The target is a putative restriction endonuclease domain-containing protein from Cyanophyceae.

Target sequence: MTVTTAKWTLEDYHRMIEVGLLYGRQVELLNGEVVEMPPEGPLHAQLSTDAADYLRSLLGEKALVRDAKPITIPETSSEPEPDLAIVQPLRQVYRTRHPYPENVFWVIEEGEH

Starting minibinder: DDDLEVEIRDRNGNVRTLNLNGDDIDEIKKLLKDEFKKAKKIDDDLAEIVFDFLKMLKSDKDGVKKVVIYIFPNGVVLITFYVDDQ

Structure prediction before any mutation:
Amino acid sequence: MTVTTAKWTLEDYHRMIEVGLLYGRQVELLNGEVVEMPPEGPLHAQLSTDAADYLRSLLGEKALVRDAKPITIPETSSEPEPDLAIVQPLRQVYRTRHPYPENVFWVIEEGEH
Amino acid sequence: DDDLEVEIRDRNGNVRTLNLNGDDIDEIKKLLKDEFKKAKKIDDDLAEIVFDFLKMLKSDKDGVKKVVIYIFPNGVVLITFYVDDQ
């Protein structure tokens, strides 16, 4: 007998958020699975901050740096929260949806072991 | 010398491991520019900004030991940095 975990759609995940099921938890959706993010230590937090500041100074109006904000990846039922996402500067669009892969230039995050 | 290791995983799964130092700098720049062009990214300026970001990480003596750059078939580039004792 093999046990498999349930997979959640993006619609399921957004509904969980809407009704408050995930309130107070630091999670992301990866390949249909809700996963918890580890707490951030001071070196990681400061490196991310410094990186954001530096990249904003270089990018100007060419791109928007989103700091610890989701991107939505419909193809894999995923909505990760990378440390930084460098995206097309479509500020009004992002009021109603997160960036999709076609909006993303690159993503930066601290790696795990 | 406190070099930053840069591993580049291209869209085909090929892996190159380089160091951000004099002999490897031009190769890293070329690989980034080539991959951004293949990924239909806007221009060489974005590749140069990634390179400048890597130099900033190298200059931070507290921390970053390795960077892995993943280039996905859909054109998204993921940069993962790793710190000592993390």
């Amino acid at each position: 007998m093999t046990v498999t975990t349930a997979k959640w759609t993006l619609e399921d995940y957004h509904r969980m958020i809407e009704v408050g099921l995930l309130y107070g938890r630091q999670v992301e959706l990866l390949n249909g699975e809700v996963v918890e993010m580890p707490p951030e230590g001071p070196l990681h937090a400061q490196l991310s901050t410094d990186a954001a500041d530096y990249l904003r100074s270089l990018l100007g109006e060419k791109a928007l740096v989103r700091d610890a904000k989701p991107i939505t990846i419909p193809e894999t039922s995923s909505e990760p929260e990378p440390d930084l996402a460098i995206v097309q500067p479509l500020r009004q669009v992002y009021r109603t949806r997160h960036p999709y892969p076609e909006n993303v230039f690159w993503v930066i995050e601290e790696g795990e072991h | 010398d406190d070099d930053l290791e840069v591993e580049i995983r291209d869209r085909n799964g090929n892996v190159r491991t380089l160091n951000l130092n004099g002999d490897d700098i031009d190769e890293i720049k070329k690989l980034l520019k080539d991959e951004f062009k293949k990924a239909k990214k806007i221009d060489d300026d974005l590749a140069e900004i990634v390179f400048d970001f890597l130099k900033m990480l190298k200059s931070d003596k507290d921390g970053v030991k390795k960077v892995v750059i993943y280039i996905f078939p859909n054109g998204v580039v993921l940069i993962t940095f790793y710190v000592d004792d993390q």

All structures and outcomes here are computed predictions, plausible but untested by experiment.

The first variant, M56H in the binder's second helix, is predicted to be harmless but no improvement, so the starting design stays. Methionine touches the target's Ala51 and Tyr54, while histidine keeps only Tyr54, suggesting that this position need not reach Ala51.

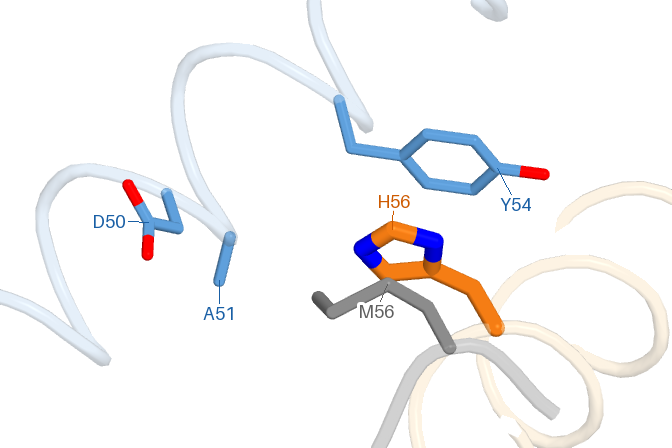
M56H, with the old side chain in gray, the new one in orange, and target Asp50, Ala51 and Tyr54 in blue. The close-ups each come from a single predicted structure, whose polar contacts are dashed; only those that persist from model to model count as bonds in the text.

F53V, in the same helix, scores below the starting design. Phenylalanine spans a hydrophobic patch formed by target Ala51, Leu55, Trp106 and Ile108. Valine reaches just Tyr54 and Leu55, and probably leaves much of that patch uncovered.

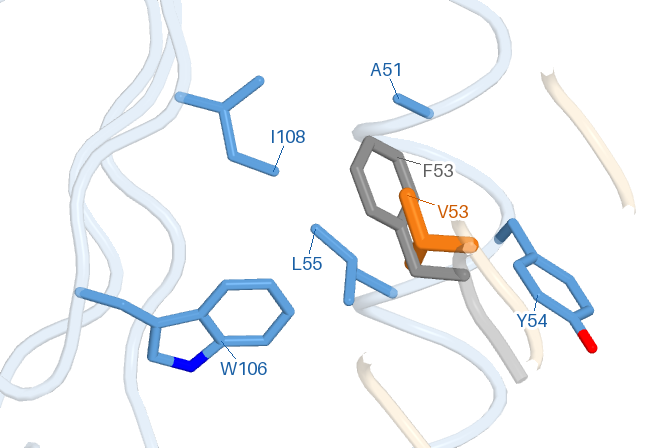
F53V among target Ala51, Tyr54, Leu55, Trp106 and Ile108.

The loop substitution D62P makes little difference and is dropped. Aspartate and proline alike only graze the target's Leu43.

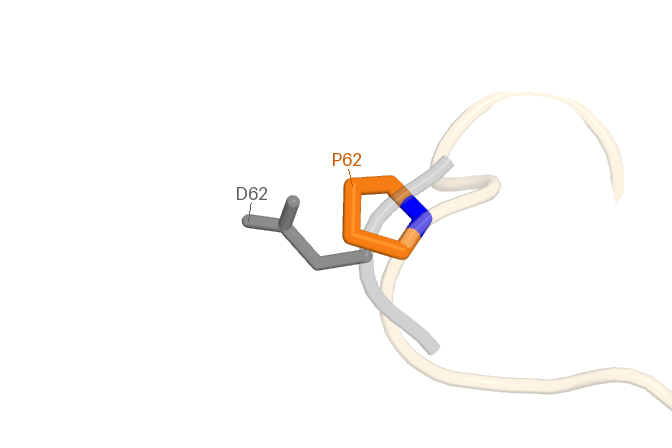
D62P, with no target residue close enough to draw.

Pairing F36L in the first helix with Q86D at the binder's tail scores about level, and neither is kept. Position 36 loses its contact with target Trp106, and position 86 its faint touch on Glu110. Neither interaction appears essential.

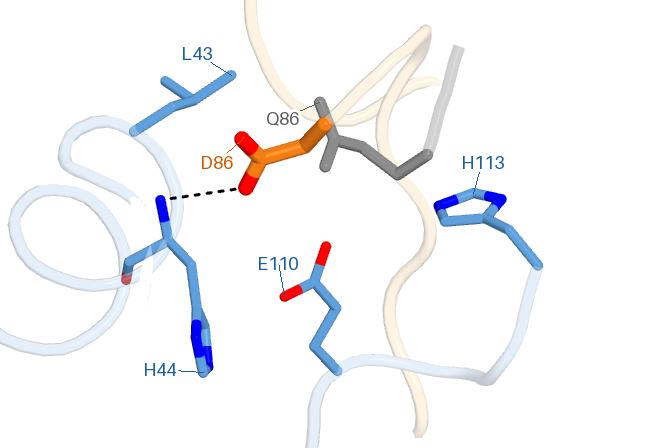
Q86D with target Leu43, His44, Glu110 and His113.

M56P is predicted to be harmful. Like histidine, proline keeps target Tyr54 and loses Ala51, so that loss is an unlikely cause. More probably, proline strains the helix, since its ring restricts the backbone and leaves no amide hydrogen for bonding.

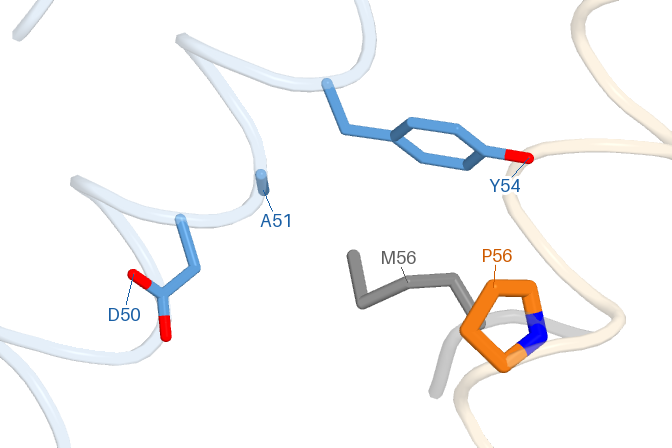
M56P beside target Asp50, Ala51 and Tyr54.

Together, I79Y in the binder's fourth strand and V83Y in the following loop score below the starting design. Tyr79 retains isoleucine's contacts with target Trp106 and Ile108, while Tyr83 reaches beyond Leu43 to Leu47 and Glu110. However, binder Met56, Val77 and Leu78 all lose some contact. The bulky rings may crowd the interface, though neither can be blamed individually.

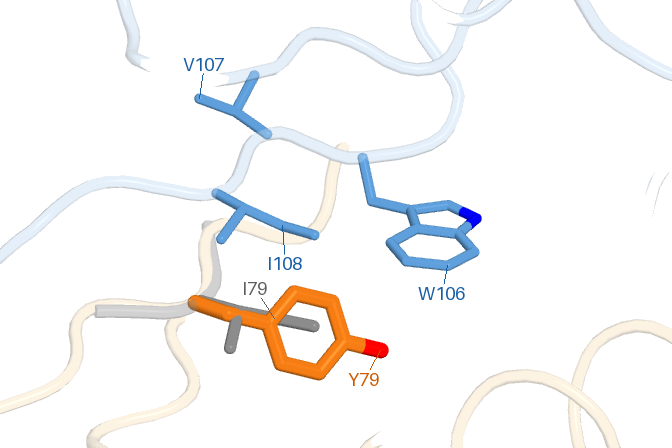
I79Y with target Trp106, Val107 and Ile108.

D62G with V77T is predicted to be neutral and is not adopted. Glycine gives up the loop's light touch on target Leu43. On the strand, threonine preserves valine's contact with target Trp106 and backbone hydrogen bond to Val107, and also bonds to the Phe105 backbone, without net benefit.

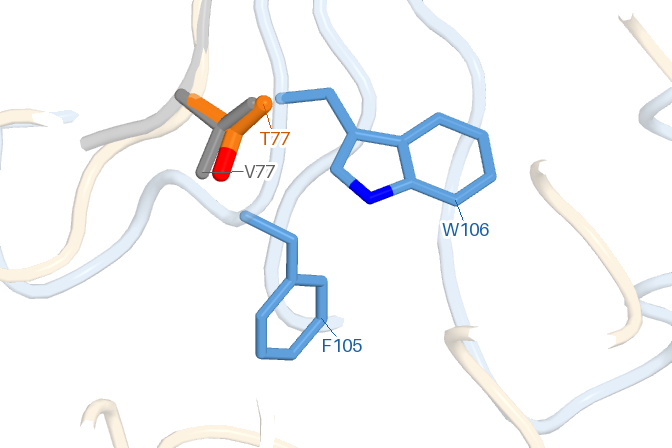
V77T next to target Phe105 and Trp106.

L46I, in the second helix, also scores level and is set aside. The side chain shifts from target Phe105 to Trp106. Binder Lys40 gains a hydrogen bond to the target's Pro101 backbone, while binder Asp45 loses its salt bridge to Lys62 and Val76 leaves Pro101. These changes may cancel out.

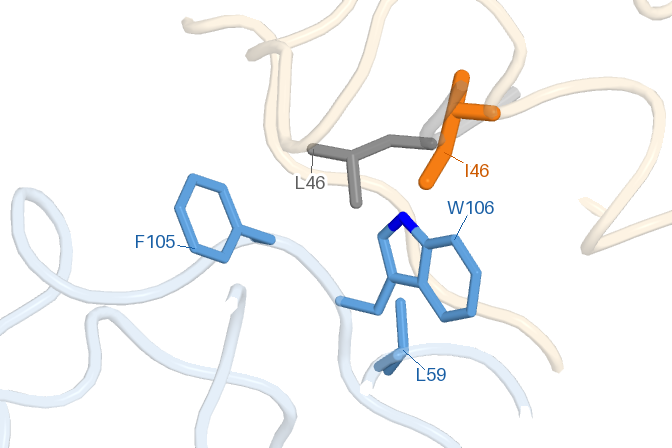
L46I near target Leu59, Phe105 and Trp106.

I79L is predicted to be helpful and becomes the best design so far. Both residues rest against target Trp106 and Ile108 and form backbone hydrogen bonds with Val107 and Glu109, so the contacts alone do not explain the gain. Leucine branches farther from the backbone, a shape that may fit this hydrophobic surface better.

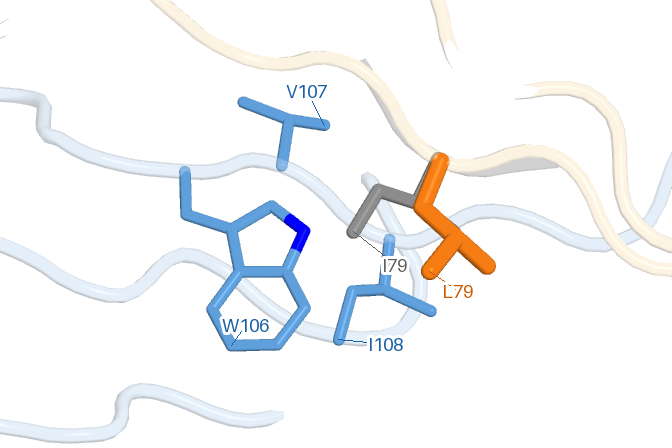
I79L beside target Trp106, Val107 and Ile108.

Adding D24N scores above the Leu79 design, and both substitutions carry forward. Neither aspartate nor asparagine in this loop makes lasting contact with the target. Binder Lys41 picks up a hydrogen bond to the target's Val104 backbone, but the starting design shows it too. Removing a negative charge might suit this acidic target, though the cause is unclear.

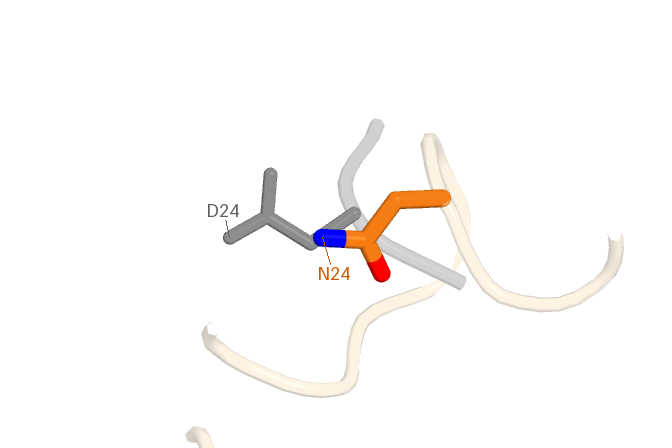
D24N, with no target residue within drawing range.

L79V falls below the best design so far. Valine holds the backbone bonds and the contact with target Trp106 but no longer reaches Ile108. It is probably too short to fill the space.

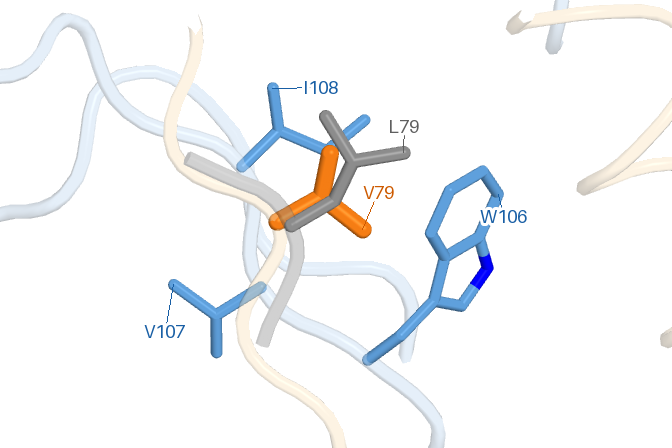
L79V with target Trp106, Val107 and Ile108.

At the same position, L79Q is predicted to be very harmful. Glutamine keeps the backbone pairing and both touches and hydrogen-bonds to target Trp106, but loses Ile108. The new bond likely cannot repay the cost of placing a polar amide in hydrophobic surroundings.

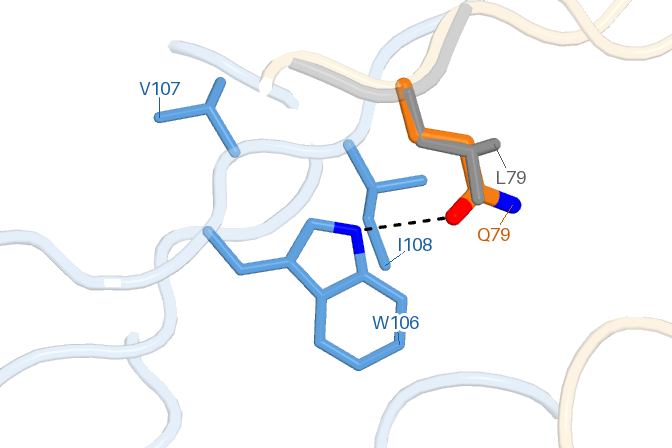
L79Q alongside target Trp106, Val107 and Ile108.

D52E, in the second helix, leaves the prediction essentially unchanged and is not retained. Either acidic side chain merely skims target Tyr54 and Leu58.

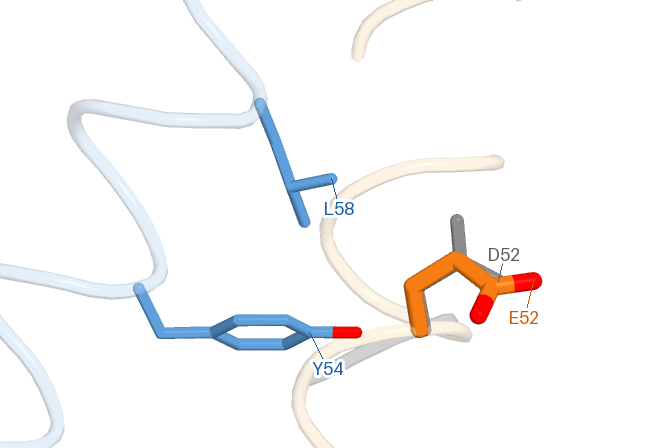
D52E near target Tyr54 and Leu58.

A variant combining V50A and M56H in that helix scores below the best design so far. Ala50 still meets target Trp106, but binder Phe53 loses touch with it, and His56 again keeps Tyr54 without Ala51. Because M56H alone is harmless in the starting design, the smaller residue at 50 is the likelier cause, although a combined effect remains possible.

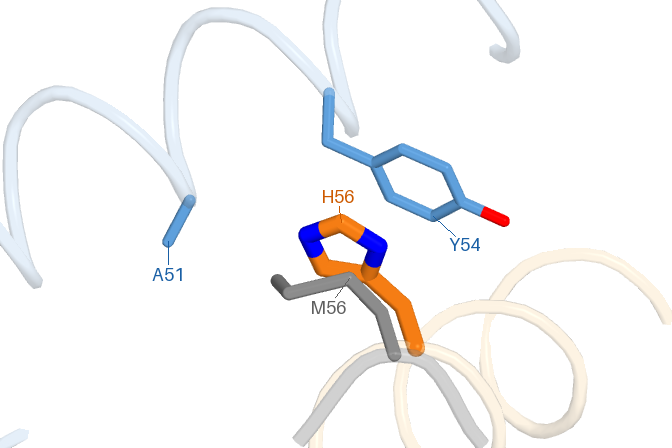
M56H beside target Ala51 and Tyr54.

On the fourth strand, T80Y is predicted to be harmful. Threonine only brushes target Glu109, Glu110 and Gly111, whereas tyrosine lies against Glu109 and Gly111. The added contact does not explain the decline.

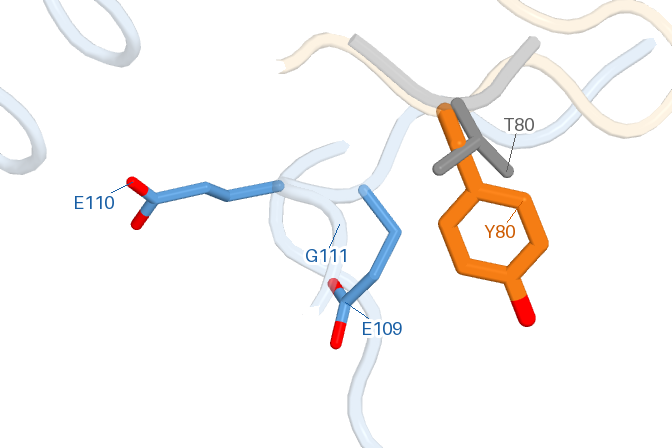
T80Y with target Glu109, Glu110 and Gly111.

G75Y scores far below the best design so far. Glycine sits lightly against target Phe105, but tyrosine finds no stable partner, and binder Val77 loses its backbone hydrogen bond to Phe105. Glycine's small size or flexibility may be what lets this end of the strand settle against the target.

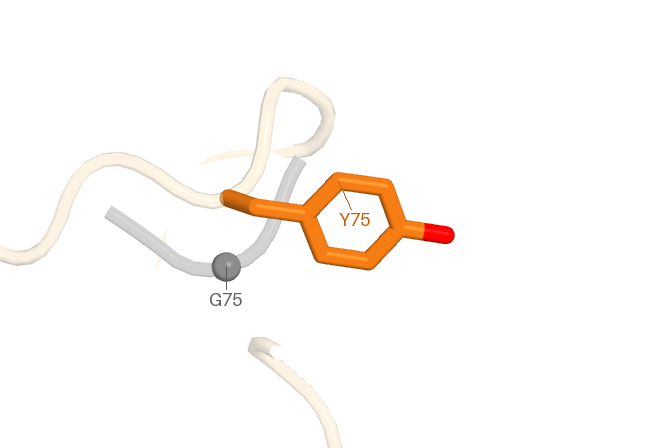
G75Y, with no target residue near enough to show.

F53Y is predicted to be harmless, but without a gain phenylalanine stays. Tyrosine covers the same target residues: Ala51, Leu55, Trp106 and Ile108. Set beside the valine result, this suggests that the position needs a large side chain, and either ring will serve.

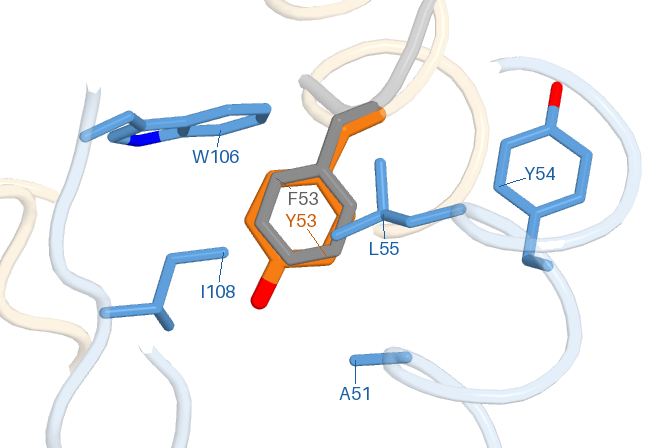
F53Y among target Ala51, Tyr54, Leu55, Trp106 and Ile108.

The strand substitutions L78K and F81L together score above the best design so far, and both are kept. Lys78 retains leucine's contact with target Val107 and adds a salt bridge to Glu109. Leu81 keeps Ile108 and the backbone bonds to Glu109 and Gly111, while shedding phenylalanine's packing against Glu109 and Glu110. A positive charge and less hydrophobic bulk plausibly suit this acidic stretch, but contacts also shift elsewhere, and neither substitution can take sole credit.

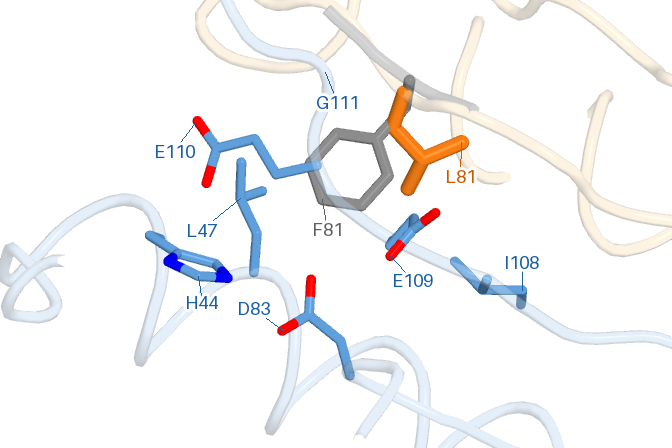
F81L with target His44, Leu47, Asp83, Ile108, Glu109, Glu110 and Gly111.

The best design overall carries D24N, L78K, I79L and F81L. It scores far above the start, and its interface is predicted with confidence.

Final sequence: DDDLEVEIRDRNGNVRTLNLNGDNIDEIKKLLKDEFKKAKKIDDDLAEIVFDFLKMLKSDKDGVKKVVIYIFPNGVVKLTLYVDDQ

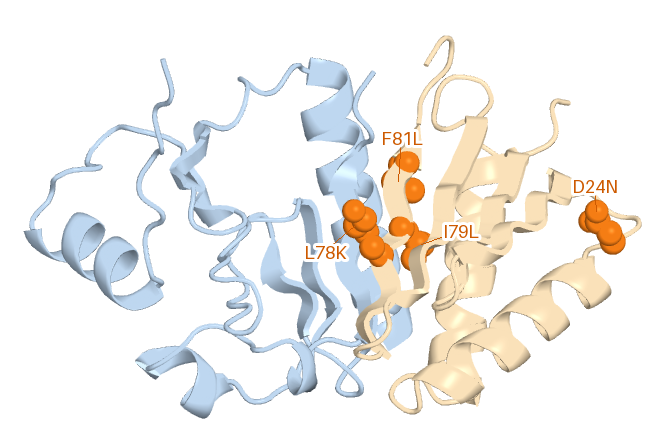
The whole final complex, with the target in pale blue, the binder in pale orange, and side chains that differ from the start as orange spheres.

For this target, the predictions favor a binder strand whose positions 77, 79 and 81 pair with the backbone of target Val107, Glu109 and Gly111. Leucine is the best residue tried at 79, beside target Trp106. Lysine at 78, facing target Glu109, is favored in combination with leucine at 81. Away from the interface, asparagine is preferred to aspartate at 24.

The binder's second helix supplies hydrophobic cover, with Leu46, Ile49 and Val50 lying over target Leu58, Leu59, Phe105 and Trp106. An aromatic ring at 53 suits the patch around target Ala51, Leu55 and Ile108.

The predictions argue against valine at binder position 53 or 79, proline at 56, tyrosine at 80, and the pairs V50A with M56H and I79Y with V83Y. They argue most strongly against polar glutamine at 79 and bulky tyrosine in place of Gly75. Along this strand, matching the target's shape and chemistry appears to matter more than adding contact.